# A Minibinder at the Surface of RsfS

The binder covers a patch of the ribosomal silencing factor RsfS, from Planctomycetota, where β-strands meet neighbouring loops and helical segments. Aromatic and aliphatic side chains lie across this surface, with several acidic residues among them. The binder is a 65-residue minibinder that lays two helices against it.

Target sequence: MIPEKEKKKAENFAVEMARLISDRHFSDVVVLDLCGQNPAVEYLVIATGTSDRQTRSVAEELVKEAKHTGFEAFGKAGCEQGRWILLDFVDVVVHLFESEFREYYDLELLWGDAKQIQWQEN

Starting binder sequence: RIERRIEALELYVDLMIELIEERVEKLEEADDEEAELILRVIEQRIEMLENEVERFVERMEELAQ

This is the structural model for those sequences.
């Protein structure tokens, strides 16, 4: 079980990533709180990109920005093709999808009991 | 389009394997403390992958009804 203070830090990080991704013109940006359904991951950040080049560029930017907030990436996958990039920050995992893969690997359906976190500014 | 959903799952499995393999390679250069962290996260990712595949199959069975 992750302590409440560390869970809040992960949430704040996930929200920051979602806002940056949205600022880079990704669509359908969602933050999911898995609510303890997964013992390994607290939050998912999910977004749909428009091109493999944009997606690779933004993924690199996210990793750099995460270091400034203390969330160094454990790993990343899919960067060479840019069609589906996974960024693993341990408590937070970011999925940057091409639209076709977003549809067929529907994380919102997979984790139907997850709670969506409001990440947009008022 | 169950077939395309299976293809997406297969790609996800490939991505997770890529991530894990890269971290396993890093174990050779890691000190004891770093290696322990890497192994712990790898174990968590394997467990997560198993859970996600199981959930995915359940969701596909629901769609087939």
């Amino acid at each position: 079980m992750i302590p409440e203070k560390e869970k809040k830090k992960a949430e704040n990080f996930a929200v920051e990533m979602a806002r940056l991704i949205s600022d880079r013109h990704f669509s359908d940006v969602v933050v999911l709180d898995l609510c303890g359904q997964n013992p390994a991951v607290e939050y998912l950040v999910i977004a749909t990109g428009t091109s493999d080049r944009q997606t690779r560029s933004v993924a690199e930017e996210l990793v750099k920005e995460a270091k400034h907030t203390g969330f160094e990436a454990f790993g990343k996958a899919g960067c060479e093709q840019g069609r589906w990039i996974l960024l693993d920050f341990v408590d937070v995992v970011v999925h940057l999808f091409e639209s076709e893969f977003r549809e067929y690997y529907d994380l919102e359906l997979l984790w139907g009991d997850a709670k969506q976190i409001q990440w947009q500014e008022n | 389009r169950i077939e395309r959903r299976i293809e997406a799952l297969e790609l996800y499995v490939d991505l997770m394997i890529e991530l894990i393999e890269e971290r396993v390679e890093k174990l050779e250069e890691a000190d004891d403390e770093e290696a322990e962290l890497i192994l712990r996260v790898i174990e968590q990712r394997i467990e997560m992958l198993e859970n996600e595949v199981e959930r995915f199959v359940e969701r596909m069975e629901e769609l087939a009804q």

Every verdict on binding here comes from evaluating a predicted complex, so structures and outcomes alike are computed rather than measured. Each mutant is made from the best design so far and compared with it, and all substitutions are in the binder.

## The strands and the adjoining loop

Binder Leu37, in helix 2, has no steady contact with the target. Does p.Leu37Tyr give tighter, looser or the same binding?

Prediction: Tighter. The new tyrosine only grazes target Val90. Its larger ring may cover a little more of the interface's edge, though so faint a contact explains little. The substitution is kept.

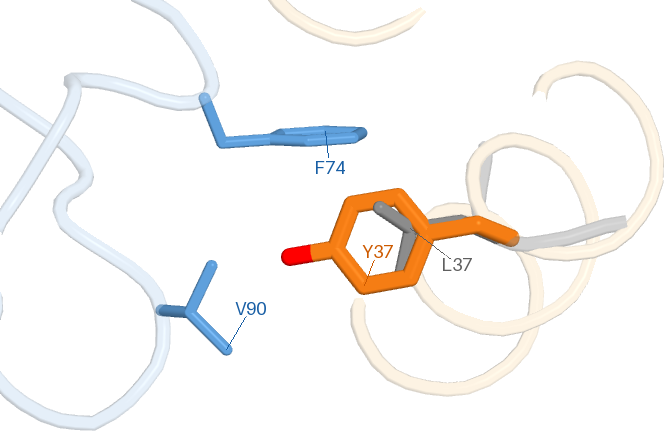
Binder p.Leu37Tyr near target Phe74 and Val90, with the old side chain gray, the new one orange and target residues blue. Here and below, any dashes link polar atoms that lie close in one sampled model; some don't hold up in repeat predictions, and the text doesn't count them.

In helix 1, binder Tyr12 rests against target Trp84, Leu86, His95 and Tyr105, while binder Arg23 lies on target Phe74 and hydrogen-bonds to its backbone. Is p.Tyr12His + p.Arg23Leu harmful or helpful?

Prediction: Harmful, apparently. Binder His12 keeps target Trp84 and Tyr105, hydrogen-bonding to the latter, but loses Leu86 and His95. Binder Leu23 still meets target Phe74, without the hydrogen bond. Either loss could matter, and the pair is dropped.

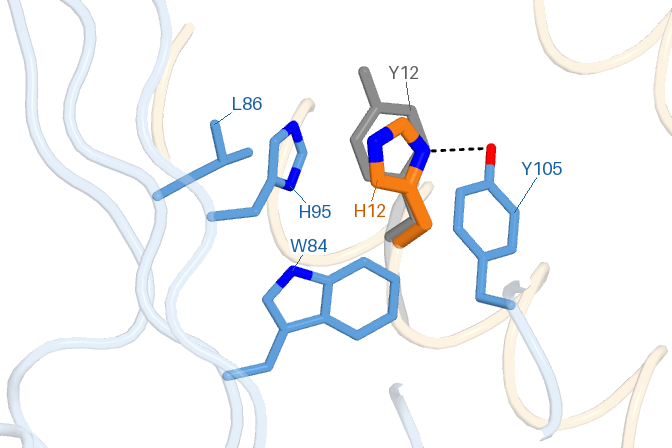
Binder p.Tyr12His with target Trp84, Leu86, His95 and Tyr105.

Binder Arg23 therefore still holds target Phe74 by packing and a backbone hydrogen bond. How does p.Arg23Leu alone look for binding?

Prediction: Poor; modelled binding deteriorates. Leucine's side chain cannot donate that bond, and nearby contacts shift: binder Leu19 leaves target Phe74 as binder Tyr37 meets it. In this background the exchange seems unfavorable, so the preceding result cannot simply be blamed on histidine. Arginine stays.

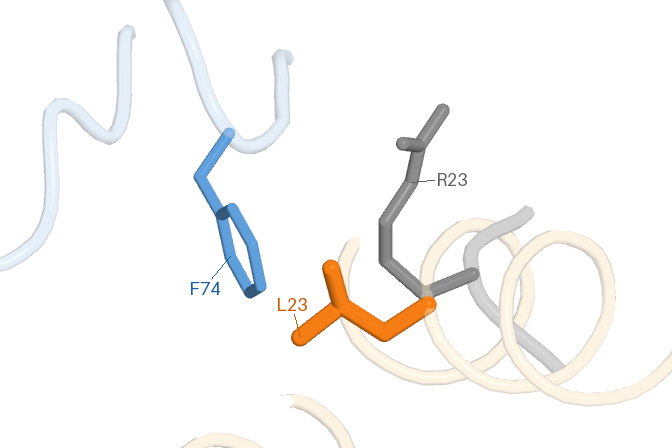
Binder p.Arg23Leu beside target Phe74.

In helix 2, binder Gln44 sits against target Ala40, and binder Ala64 has no lasting target contact. What is the impact of p.Gln44Leu + p.Ala64Leu on binding strength?

Prediction: Computed binding strength increases. Binder Leu44 stays on target Ala40, whose backbone gains a hydrogen bond from binder Arg45. Leucine plausibly suits alanine's methyl group better than a polar amide does. Binder Leu64 remains off the interface, but the two effects are not separated. Both substitutions carry forward.

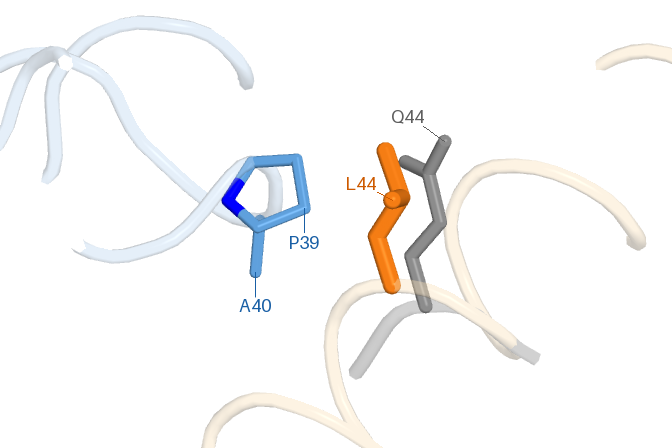
Binder p.Gln44Leu with target Pro39 and Ala40.

Binder Leu19, in helix 1, contacts target Phe74, Gly75 and Asp88, while binder Ile42, in helix 2, just brushes that phenylalanine. Does the p.Leu19Met + p.Ile42Asp mutant retain less affinity than the best design so far?

Prediction: Yes, it is expected to retain far less. Binder Met19 trades target Phe74 for Lys76, Ala77 and Leu86, and binder Asp42 meets the Phe74 ring. A carboxylate is a poor partner for a nonpolar surface, and aspartate tends to destabilize helices, although the shifted methionine may also contribute. Neither is kept.

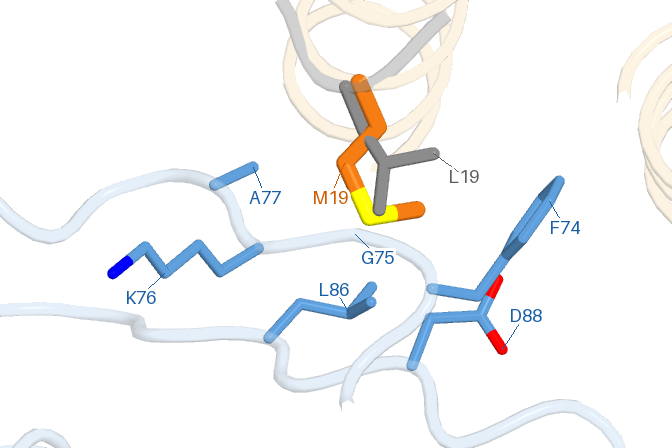
Binder p.Leu19Met with target Phe74, Gly75, Lys76, Ala77, Leu86 and Asp88.

Binder Arg1, at the chain's tip, skims target Tyr104, and binder Arg23 contacts target Phe74 and bonds to its backbone. Is binding tighter, looser or the same with p.Arg1Asn + p.Arg23Leu?

Prediction: Tighter. Binder Asn1 is equally marginal at target Tyr104, and binder Leu23 again keeps only the packing. Binder Leu15 gains target Leu86, and binder Leu19 gains target Lys76. Since p.Arg23Leu alone is unfavorable in an earlier background, its effect may depend on Asn1 or the intervening substitutions; the contacts do not settle this. Both are kept.

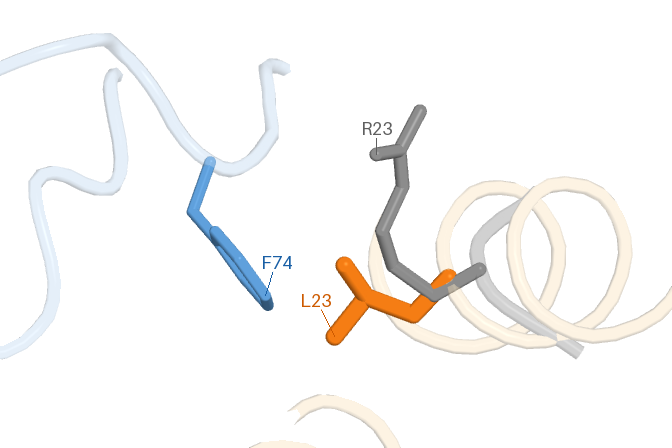
Binder p.Arg23Leu next to target Phe74.

## Around target Trp84, Tyr105 and Leu110

Binder Glu18 lies on target Ala77 and hydrogen-bonds to the Gly78 backbone. On the other helix, binder Glu52 bonds to target Tyr105 and leans on Trp111. Is p.Glu18Arg + p.Glu52Ser harmful or helpful?

Prediction: Very harmful, apparently. Both hydrogen bonds vanish. Binder Arg18 hardly reaches target Ala77, and binder Ser52 only grazes target Leu110 and Trp111. Arginine cannot replace glutamate as an acceptor, and serine is probably too short, but their shares of the loss are unknown. The glutamates stay.

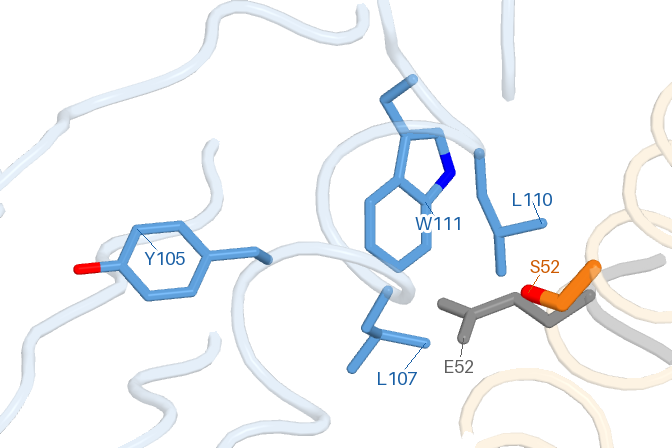
Binder p.Glu52Ser with target Tyr105, Leu107, Leu110 and Trp111.

In helix 1, binder Leu9 lightly touches target Tyr105, and binder Leu11 nestles against target Trp84 and Phe101. How does p.Leu9Phe + p.Leu11Phe look for binding?

Prediction: Poor; computed binding deteriorates. Binder Phe11 keeps the same partners, while Phe9 finds no steady one. Target Tyr105 loses its contacts with binder Glu52 and Phe56, suggesting that the added bulk disturbs how the helices sit. The pair is discarded.

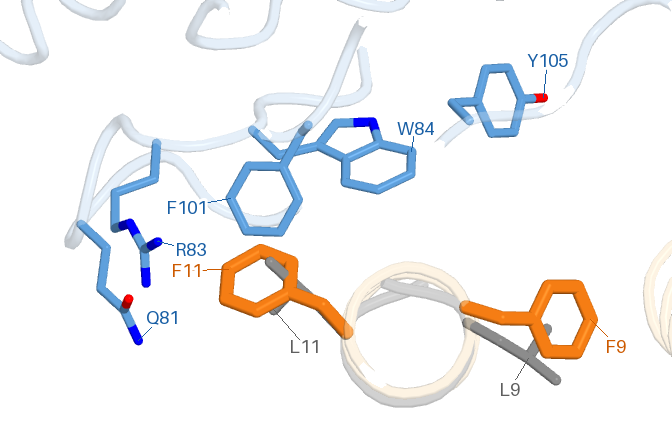
Binder p.Leu9Phe + p.Leu11Phe with target Gln81, Arg83, Trp84, Phe101 and Tyr105.

Late in helix 2, binder Arg55 lies across target Leu110 and Trp111, and binder Arg59 against target Leu109; each hydrogen-bonds to its leucine's backbone. What does p.Arg55Trp + p.Arg59His do to binding strength?

Prediction: Modelled binding strength decreases sharply. Binder Trp55 contacts target Leu109 and Leu110, but binder His59 has no stable partner, and both backbone bonds disappear. Rigid rings may be poor replacements for long, flexible donors here. Neither carries forward.

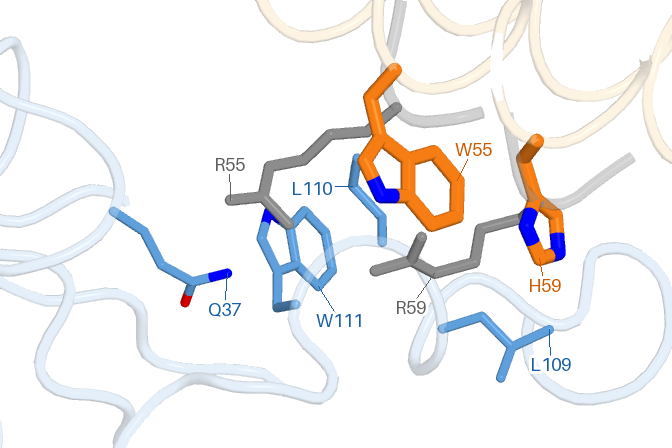
Binder p.Arg55Trp + p.Arg59His with target Gln37, Leu109, Leu110 and Trp111.

Binder Asp31, in the loop between the helices, makes no steady target contact. Does the p.Asp31Ser mutant retain less affinity than the best design so far?

Prediction: No, its expected affinity is about the same. Serine is also out of reach of the target, which probably explains why removing the charge matters little. Aspartate remains.

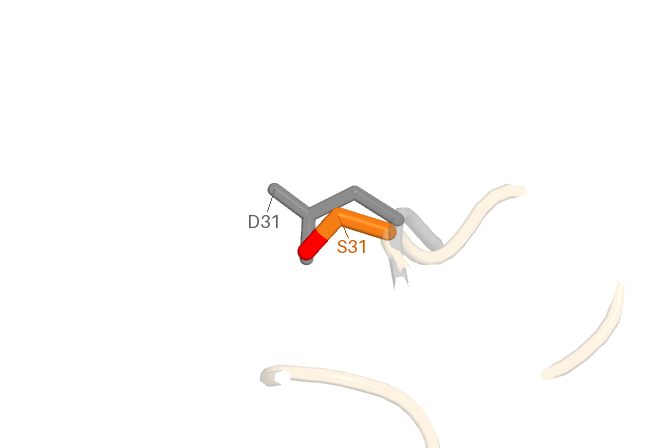
Binder p.Asp31Ser, with no target residue close enough to draw.

Binder Arg59 rests on target Leu109 and bonds to its backbone. What is the verdict on p.Arg59Gly: tighter, looser or the same binding?

Prediction: Much looser. Glycine loses the contact entirely, and farther away binder Arg4, Arg5 and Phe56 lose interactions with target Glu100, Tyr104 and Tyr105, respectively. A long side chain here probably helps seat this end of the binder, and glycine may also weaken the helix. The mutant is dropped.

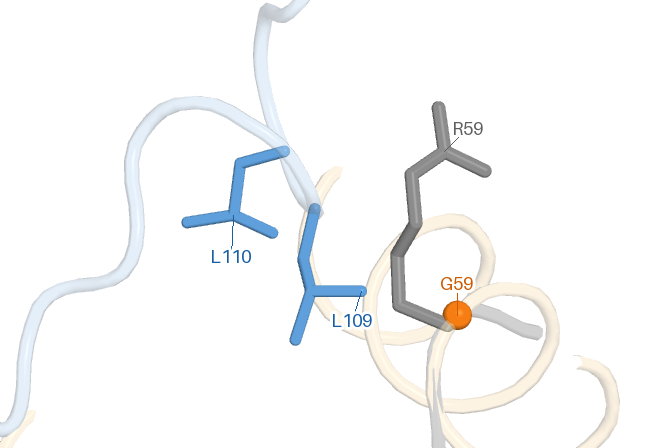
Binder p.Arg59Gly with target Leu109 and Leu110.

Binder Ala8, in helix 1, sits against target Tyr104 and Tyr105. Is p.Ala8Leu harmful or helpful?

Prediction: Harmful, apparently. Leucine reaches target Trp84, Tyr105 and Leu110 but leaves Tyr104, and the salt bridge from binder Arg4 to target Glu100 breaks. The larger side chain seems to displace the helix from a fit that alanine allows. Alanine stays.

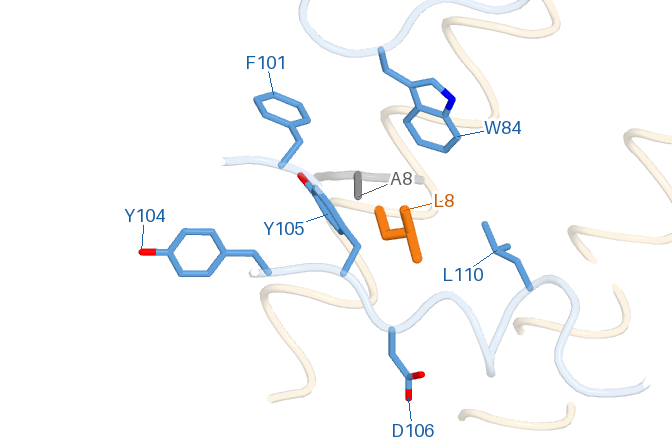
Binder p.Ala8Leu with target Trp84, Phe101, Tyr104, Tyr105, Asp106 and Leu110.

Binder Leu11 contacts target Trp84 and Phe101, while binder Arg59 engages target Leu109 and its backbone. How does p.Leu11Ile + p.Arg59Lys look for binding?

Prediction: Promising: modelled binding improves. Binder Ile11 keeps both aromatic partners, and binder Lys59 settles on target Leu110 without the hydrogen bond. Binder Leu9, Tyr12 and Glu47 gain packing with target Tyr105, His95 and Ala40, respectively. Neither substitution can take sole credit, but length and perhaps charge appear more important at binder position 59 than the bond itself. Both are adopted.

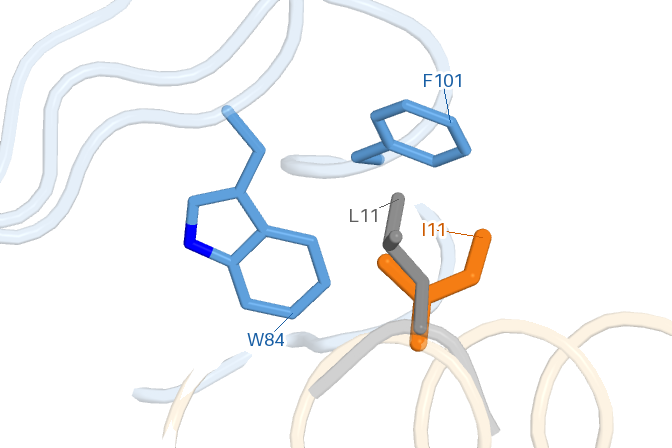
Binder p.Leu11Ile with target Trp84 and Phe101.

## The rims of the interface

Binder Glu22 hydrogen-bonds to the backbone of target Lys76. Binder Arg55 covers target Leu110 and Trp111, bonds to target Gln37 and the Leu110 backbone, and forms a salt bridge with target Asp113. How does p.Glu22Lys + p.Arg55Val affect binding strength?

Prediction: Computed binding strength decreases. Binder Lys22 preserves the backbone bond, whereas binder Val55 keeps only the packing. Losing arginine's polar network is a plausible cause, though the charge reversal at position 22 may contribute. Both are set aside.

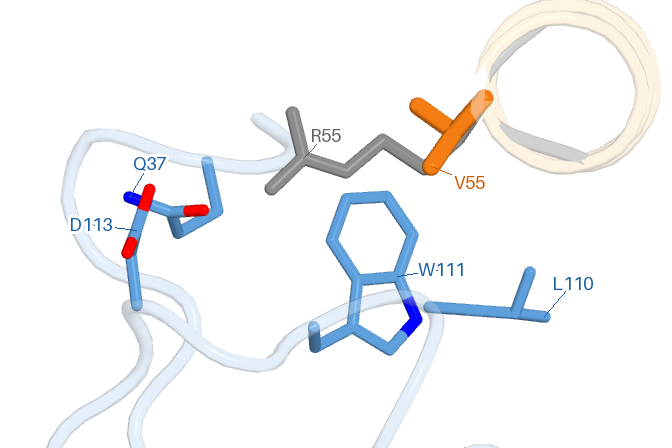
Binder p.Arg55Val with target Gln37, Leu110, Trp111 and Asp113.

Early in helix 1, binder Arg4 pairs with target Glu100 and lies on Tyr104; binder Leu63, late in helix 2, has no regular target contact. Does the p.Arg4Gly + p.Leu63Ile mutant retain less affinity than the best design so far?

Prediction: Yes, it is expected to retain less. Binder Gly4 loses the salt bridge and scarcely meets target Tyr104, while binder Ile63 stays off the interface. The missing arginine may be responsible, though both substitutions also favor helices less. Neither is kept.

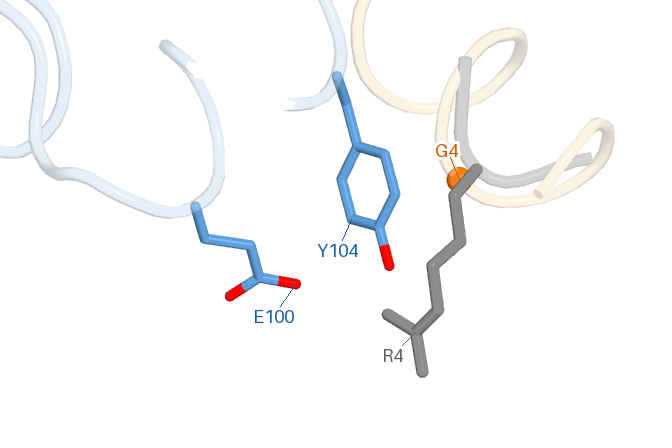
Binder p.Arg4Gly with target Glu100 and Tyr104.

Binder Leu9 now rests against target Tyr105. Does p.Leu9Phe alone make binding tighter, looser or the same?

Prediction: Much looser. The ring still meets target Tyr105, but binder Arg5 swaps target Tyr104 for a salt bridge with Asp106, and binder Glu47 and Met48 lose target Ala40 and Val93. Extra bulk may shift both helices, consistent with the earlier mutant carrying this substitution. Leucine stays.

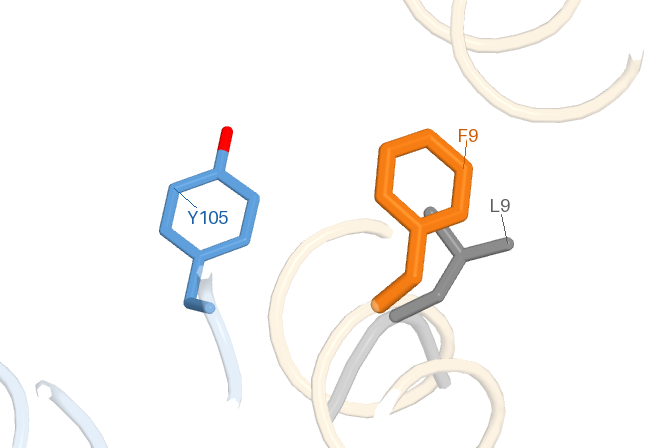
Binder p.Leu9Phe beside target Tyr105.

Binder Leu23 leans on target Phe74. Is p.Leu23Ile harmful or helpful?

Prediction: Helpful, apparently. Isoleucine keeps that contact, and binder Lys26 now joins it on target Phe74. The two isomers are similarly hydrophobic, so the gain probably reflects shape, with branching nearer the backbone allowing a closer fit. Isoleucine carries forward.

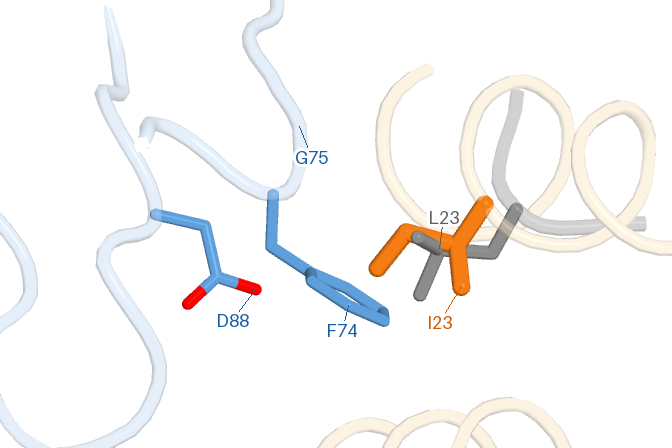
Binder p.Leu23Ile with target Phe74, Gly75 and Asp88.

Binder Glu22, in helix 1, bonds to the backbone of target Lys76. What is the impact of p.Glu22Tyr on binding strength?

Prediction: Modelled binding strength is essentially unaffected. Tyrosine gives up the hydrogen bond and lies along target Gly75 and Lys76, apparently an even trade. Glutamate is retained.

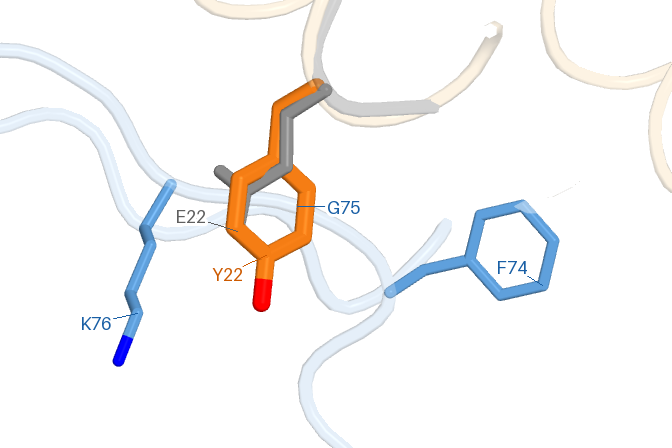
Binder p.Glu22Tyr with target Phe74, Gly75 and Lys76.

Binder Ile38, in helix 2, touches target Phe74. Does the p.Ile38Tyr mutant retain less affinity than the best design so far?

Prediction: Yes, its computed affinity is lower. Tyrosine also contacts target Phe74, but binder Lys26 no longer does, suggesting that the larger side chain crowds this cluster. Isoleucine stays.

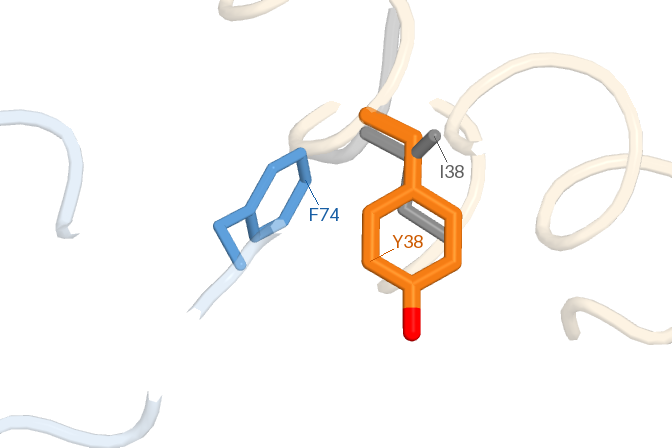
Binder p.Ile38Tyr beside target Phe74.

## The whole interface

The best design overall carries p.Arg1Asn + p.Leu11Ile + p.Arg23Ile + p.Leu37Tyr + p.Gln44Leu + p.Arg59Lys + p.Ala64Leu. It is predicted to bind far better than the starting binder, and its interface is modelled with confidence.

Final binder sequence: NIERRIEALEIYVDLMIELIEEIVEKLEEADDEEAEYILRVIELRIEMLENEVERFVEKMEELLQ

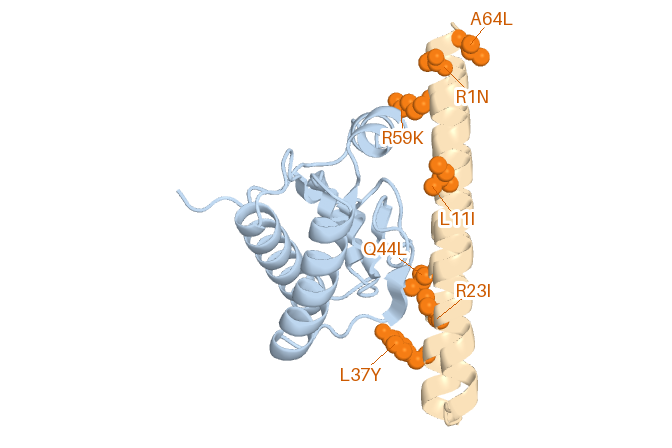
The final complex, with the target pale blue, the binder pale orange and side chains that differ from the start as orange spheres.

At the centre, the predictions favor closely fitted hydrophobic side chains over target Trp84, Phe101, Tyr104 and Tyr105. In the binder, that means a small Ala8, aliphatic residues at 9 and 11, and the retained Tyr12 and Leu15. Around target Phe74, they favor a cluster of binder Ile23, Tyr37 and Ile38, with Leu19 and Val41 alongside. Binder Leu44 appears to suit target Ala40, although its evidence comes from a double mutant.

The favored designs also keep polar anchors: binder Arg4 to target Glu100, binder Glu18 to the target Gly78 backbone, binder Arg45 to target Asp88, and binder Glu52 to target Tyr105. Near target Leu109, Leu110 and Trp111, they use long, positive side chains, with arginine at binder position 55 and lysine or arginine at 59. Binder positions 22 and 31 seem more tolerant.

The predictions argue against extra bulk at binder positions 8, 9 and 38, and against glycine at 59. With less certainty, because the substitutions come in pairs, they also disfavor aspartate at binder position 42 and replacements that remove the polar anchors at 4, 18, 52 and 55.